# Editing a nanobody against a cystatin-A-like protein

The surface this nanobody covers spans several strands of the target, the loops beside them and part of a helix. The target is a cystatin-A-like protein from the carp family, Cyprinidae. All structures and outcomes here are computed, with each effect judged from a predicted interface and none measured.

Target sequence: MSNFGGWSDIKLFNPEVKRICFEVRPEIEKKIGTDFKIFIPVVYSSQLVAGKNYMFKVLVNVDGDGVCVHALIFQALPCDGGELIVTEIQYPKSVDDPLIPPEHLQK

Starting nanobody: QVQLQESGGGLVQAGGSLRLSCKASGITVSEDITTWYRQAPGKERELVALITPFGPPYTVDSVKGRFTISRDNVQNTVYLEMNNLKPEDTAVYYCNALDYDTDPQYWGQGTQVTVSS

Modelled complex:
């Protein structure tokens, strides 16, 4: 598969991952400093670590060529409390920008 | 009853073009996420392109600039325009529809695309 250091292929959101994405929406908006009127999860990739990393592509403006946020989320293991942490934000991104994880998480 | 019917596949030489169609019934394509997937022999099914009710379409990097997804709301049909085809694009192409607010996904039966050099 076309992976970056153990990252999954690009996937369509499922209900579990969509729930995670919406749970962290307020932190994403806070870090960017705006309340988005549109927040549409598009695709994601995930990486197994001691927990799980997610890279989300979220459409936040539909005008013109569209504007996305790329967000990196860490989910702790359930035995560690299952905490969700927004660890990186890339904004603004275009819809066609590749979903590339940070270099330090690429093996 | 929801049905997705793909068509437009076939044999084409490298550098050629094809347009795949996904005609839907039982759902409204303008209200759902419609996705094209492909599966080459011996490989996992992979996402190629999607279109949402609200925004511009998305295509994966390996086909960006060559493939375009579009929607015709009158005919309730989603298209995949494939240009500059390469042998590595050879696969069965599947249409998928996902209700954005709920979880049901619907799959077509697939259409074969074969690109010869």
């Amino acid at each position: 598969m076309s992976n970056f250091g153990g990252w999954s292929d690009i996937k369509l959101f499922n209900p579990e991952v969509k729930r995670i994405c919406f749970e962290v929406r307020p932190e994403i908006e806070k870090k960017i400093g705006t309340d988005f009127k549109i927040f549409i999860p598009v695709v994601y990739s995930s990486q197994l670590v001691a927990g799980k990393n997610y890279m989300f592509k979220v459409l936040v403006n539909v005008d013109g060529d569209g504007v996305c946020v790329h967000a990196l989320i860490f989910q702790a293991l359930p035995c560690d409390g299952g905490e969700l942490i927004v660890t990186e934000i890339q904004y603004p991104k275009s819809v066609d920008d590749p979903l590339i994880p940070p270099e330090h998480l690429q093996k | 009853q929801v049905q997705l019917q793909e068509s437009g596949g076939g044999l084409v030489q490298a550098g050629g073009s094809l347009r795949l169609s996904c005609k839907a019934s039982g759902i409204t394509v303008s209200e759902d996420i419609t996705t094209w997937y492909r599966q080459a022999p011996g490989k996992e099914r992979e996402l190629v392109a999607l279109i949402t009710p609200f925004g511009p379409p998305y295509t994966v990097d390996s086909v960006k600039g060559r493939f375009t997804i579009s929607r015709d709301n009158v005919q309730n049909t989603v298209y995949l325009e494939m240009n500059n085809l390469k042998p590595e694009d050879t696969a069965v192409y599947y249409c998928n529809a996902l209700d954005y607010d709920t979880d049901p996904q619907y799959w077509g039966q697939g259409t074969q695309v074969t690109v010869s050099s």

Numbering is sequential along each chain, without an antibody scheme. Every edit is made to the nanobody.

## Tyr58 to Asn

Tyr58 in CDR2 rests against the target's Ile10, Val43, Lys57 and Val95. What follows if it becomes a small amide?

The variant scores far below the starting design, with no reliable pose. Asn probably cannot fill the space that the ring occupies.

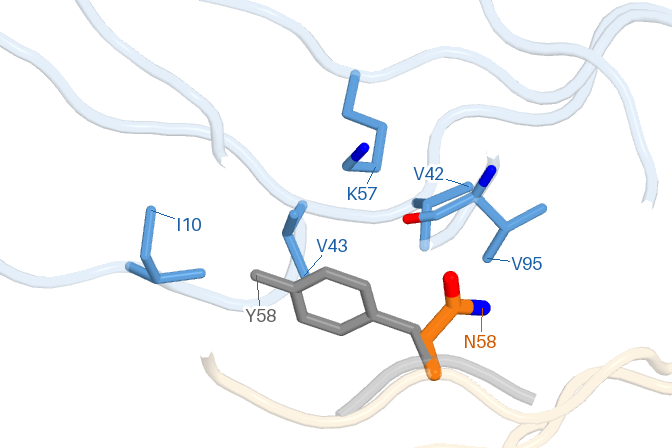
Tyr58 to Asn, superimposed, near target Ile10, Val43, Lys57 and Val95, with the old side chain gray, the new one orange and target residues blue. Here and below, any dashes link polar atoms that lie close in one sampled model; only those that persist from model to model count as bonds in the text.

## Leu50 to Phe

Leu50 in CDR2 touches the target's Val42. How does an aromatic ring fare here?

It comes out far behind, and the binder's placement becomes uncertain. The rigid ring may be too bulky against this strand.

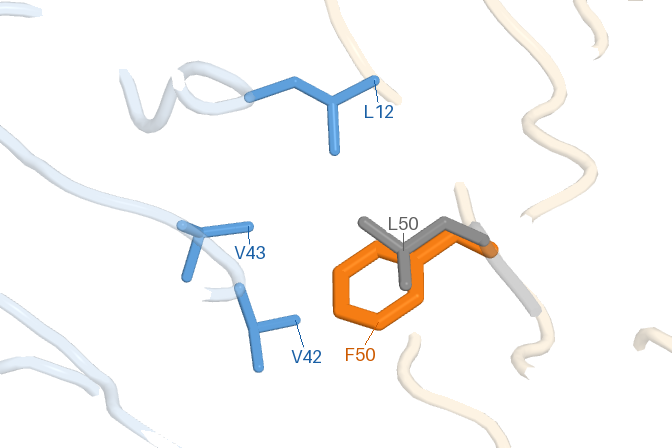
Leu50 to Phe, beside target Leu12, Val42 and Val43.

## Tyr58 to Gln

What about a longer amide in place of Tyr58, against target Ile10, Val43, Lys57 and Val95?

Gln also scores far below the start and yields no dependable pose. Extra length apparently cannot replace a broad, flat face on this largely nonpolar patch.

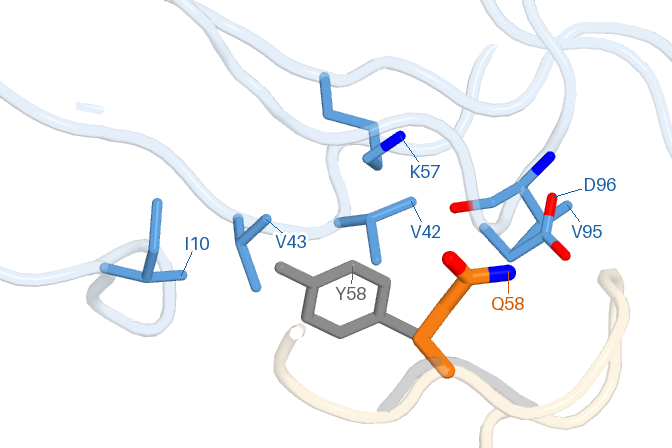
Tyr58 to Gln, superimposed, near target Ile10, Val43, Lys57 and Val95.

## Asp32 to Tyr

Asp32 in CDR1 has no lasting contact with the target. What does Tyr do here?

It comes out ahead in the prediction and is carried forward. Tyr32 makes no steady contact either, and the binder's Tyr100 loses its packing against target Ile40, so the contacts do not explain the gain.

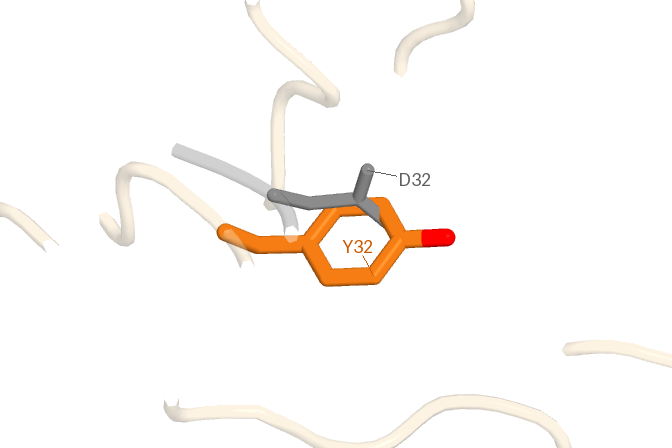
Asp32 to Tyr, with no target residue near enough to draw.

## Tyr100 to His

Tyr100 in CDR3 now lies against target Lys18, Phe22 and Pro41, with a backbone hydrogen bond to Lys18. How does a smaller ring compare?

His scores above the best design so far and is kept. It retains the bond but packs against target Ile40 instead. Elsewhere, the binder's Thr52 meets target Leu59, its Tyr58 meets Asp96, and its Asp101 gains a backbone bond to Lys18. The smaller ring may let the whole binder settle more closely.

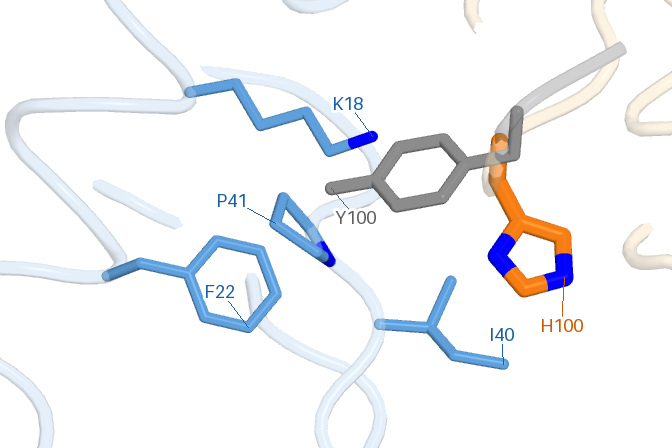
Tyr100 to His, among target Lys18, Phe22, Ile40 and Pro41.

## Ile33 to Leu

Ile33 in CDR1 only grazes target Leu12, Ile40 and Pro41. What happens with its isomer?

Leu falls far behind, without a trustworthy pose. Such faint contacts hardly explain this; Ile's branching next to the backbone may support the binder's own loops.

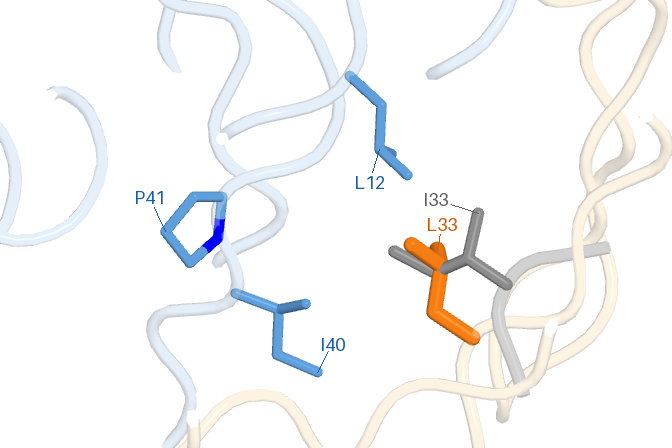
Ile33 to Leu, near target Leu12, Ile40 and Pro41.

## Pro56 to Met

Pro56 in CDR2 sits against target Asp65 and Val95. What comes of a long, flexible side chain?

This variant scores far above the best design so far and replaces it. Met keeps both contacts and adds target Leu59, Val62 and Gly66. Its reach likely fills space between strand and loops that Pro leaves open.

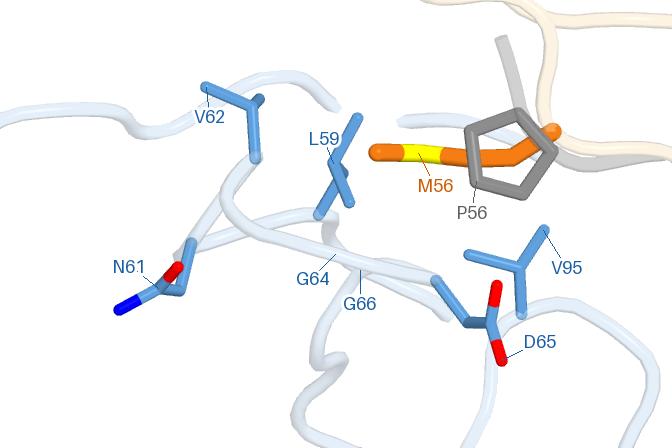
Pro56 to Met, among target Leu59, Val62, Asp65, Gly66 and Val95.

## Thr35 to Ile

Thr35 in CDR1 brushes target Leu12. How does a larger, nonpolar residue do?

The prediction puts it far behind. Ile does pack against Leu12, but the binder's Leu98 loses that same partner, its Asp101 loses the bond to target Lys18, and its Asp103 leaves target Pro15. The added bulk seems to displace CDR3.

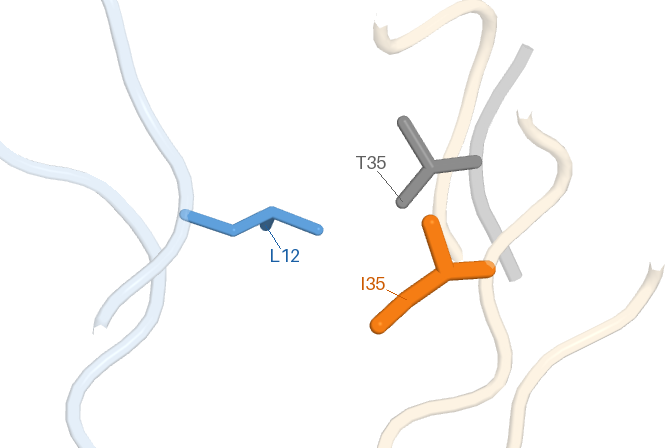
Thr35 to Ile, beside target Leu12.

## Thr102 to Asp

Thr102 in CDR3 has no regular target partner. What is the effect of a negative charge?

Asp scores below the best design so far. It makes only glancing contact with target Lys18. Placed between the binder's Asp101 and Asp103, it may crowd like charges and disturb the loop.

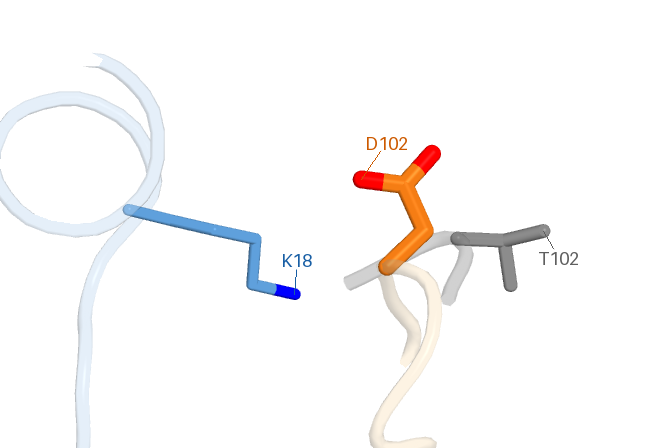
Thr102 to Asp, near target Lys18.

## Met56 to Gln

Met56 touches target Leu59, Val62, Asp65, Gly66 and Val95. How does a polar side chain of similar length compare?

The two score about level, and Met stays. Gln keeps the last three contacts and hydrogen-bonds to the target backbone at Val62 and Gly64. These bonds plausibly offset the lost packing, suggesting that reach matters more than nonpolar character.

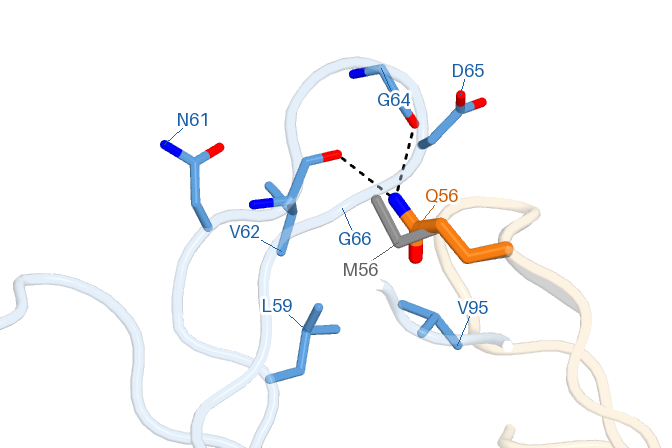
Met56 to Gln, among target Leu59, Val62, Gly64, Asp65 and Val95.

## Tyr58 to Phe

Tyr58 now contacts target Ile10, Val43, Lys57, Val95 and Asp96. What if only its hydroxyl is removed?

The outcome is essentially unchanged, so Tyr remains. Phe preserves all these contacts. Together with the amide rounds, this points to the ring as the useful part.

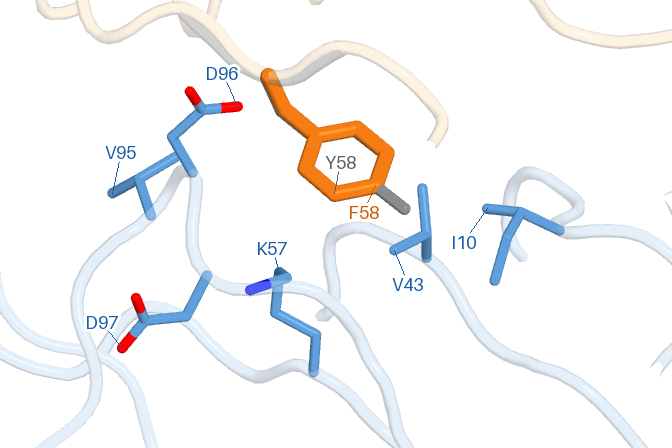
Tyr58 to Phe, against target Ile10, Val43, Lys57, Val95 and Asp96.

## Asp101 to Ser

Asp101 in CDR3 makes a backbone hydrogen bond to target Lys18. What happens without its charge?

Ser comes out about even and is not adopted. The bond persists, presumably because it does not rely on the side chain.

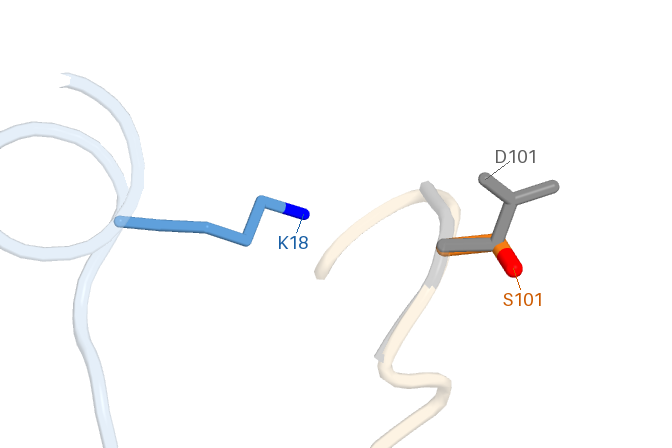
Asp101 to Ser, beside target Lys18.

## Thr52 to Arg

Thr52 in CDR2 leans on target Leu59. How does a long, positive side chain fare?

It scores far below the best design so far. Arg forms a salt bridge with target Asp63, but the binder adopts a different pose. Arg probably does not fit the original arrangement, and one charge pair cannot compensate.

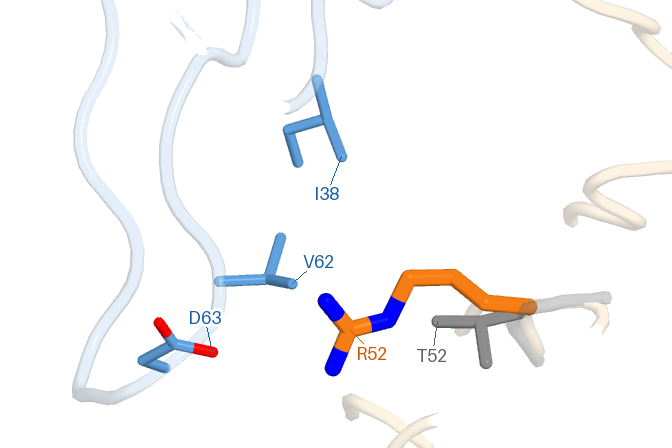
Thr52 to Arg, superimposed, with target Ile38, Val62 and Asp63.

## Thr102 to Pro

Thr102 still lacks a steady contact. What does Pro's rigid backbone do here?

The variant lands far behind, with no convincing pose. Pro may distort the stretch of CDR3 facing target Lys18. As with Asp, the cost appears to concern loop shape.

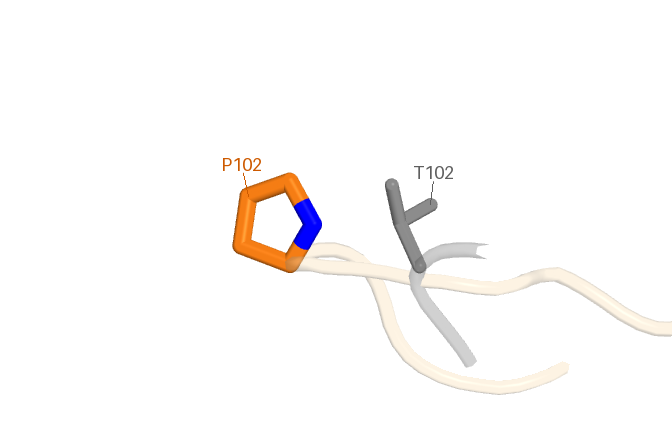
Thr102 to Pro, superimposed, with no target residue near enough to draw.

## Ile33 to Pro

Ile33 now lightly touches target Leu12 and Pro41. How does Pro compare?

Pro scores far below Ile, and no settled pose emerges. Like the Leu result, this suggests a structural role for Ile that its target contacts do not reveal.

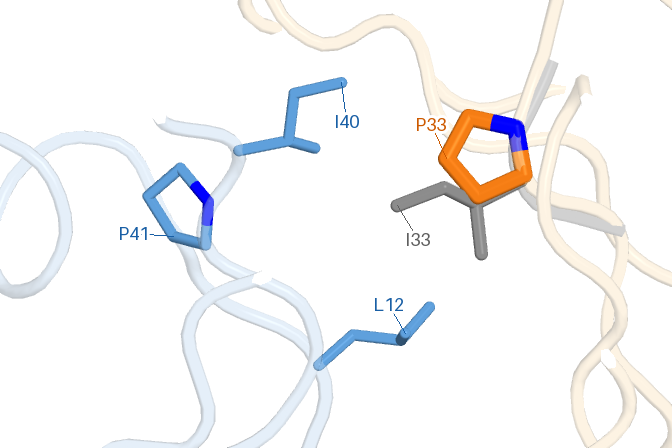
Ile33 to Pro, superimposed, near target Leu12, Ile40 and Pro41.

## Leu98 to Tyr

Leu98 in CDR3 nestles against target Leu12. What does a larger ring change?

The prediction hardly moves, and Leu is retained. Tyr packs against the same residue, so there seems to be spare room but no new partner.

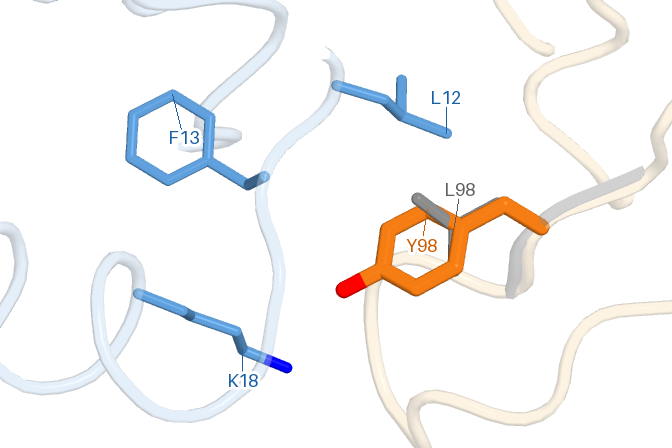
Leu98 to Tyr, near target Leu12, Phe13 and Lys18.

## Thr59 to Ala

Thr59 in CDR2 has a backbone hydrogen bond to target Asp96. What follows from trimming it to Ala?

The designs score about the same, and Thr stays. Ala has no steady target contact, so this bond appears to contribute little.

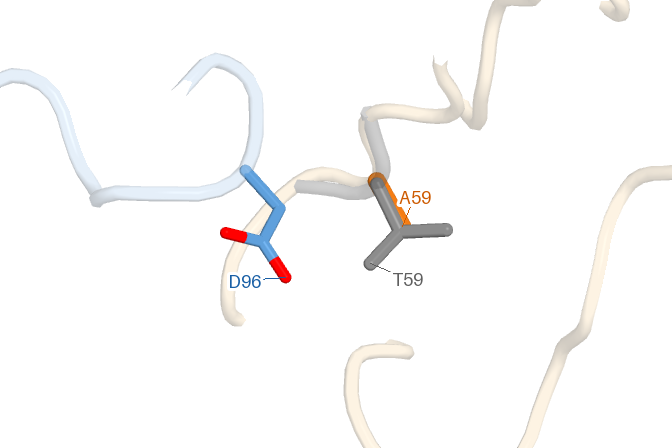
Thr59 to Ala, beside target Asp96.

## The resulting design

The best design overall carries Asp32 to Tyr, Tyr100 to His and Pro56 to Met. It scores far above the start, with a confidently predicted interface, though whether it really binds is unknown.

Final nanobody: QVQLQESGGGLVQAGGSLRLSCKASGITVSEYITTWYRQAPGKERELVALITPFGMPYTVDSVKGRFTISRDNVQNTVYLEMNNLKPEDTAVYYCNALDHDTDPQYWGQGTQVTVSS

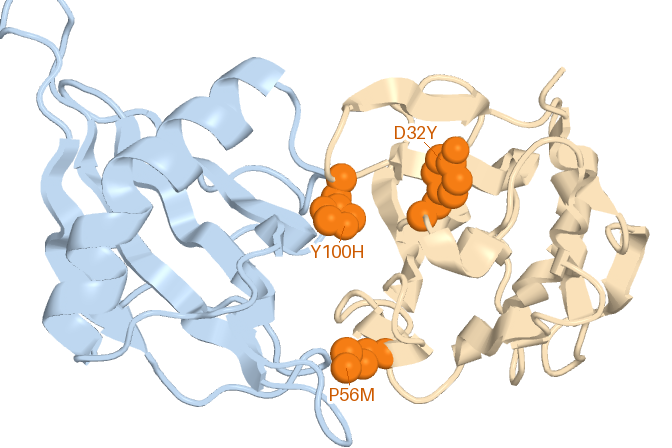
The final complex, with the target pale blue, the binder pale orange and the changed side chains as orange spheres.

## What this target wants

In CDR2, the predictions favor an aromatic ring, Tyr or Phe, at position 58 against target Ile10, Val43, Lys57 and Val95. At 56 they favor a long side chain, Met or Gln, reaching the target loop from Val62 to Gly66. Leu50 and Thr52 supply compact packing against target Val42 and Leu59.

In CDR3, they favor His over Tyr at 100, with backbone bonds from 100 and 101 to target Lys18. Position 98 accepts Leu or Tyr against target Leu12, and Ser101 and Ala59 are tolerated. In CDR1, Tyr is preferred to Asp at 32, for reasons the contacts leave open.

The predictions disfavor amides at 58 and the bulkier Ile35, Phe50 and Arg52. They also disfavor Leu or Pro in place of Ile33, and Asp or Pro in place of Thr102: a residue with little target contact is not necessarily free to change.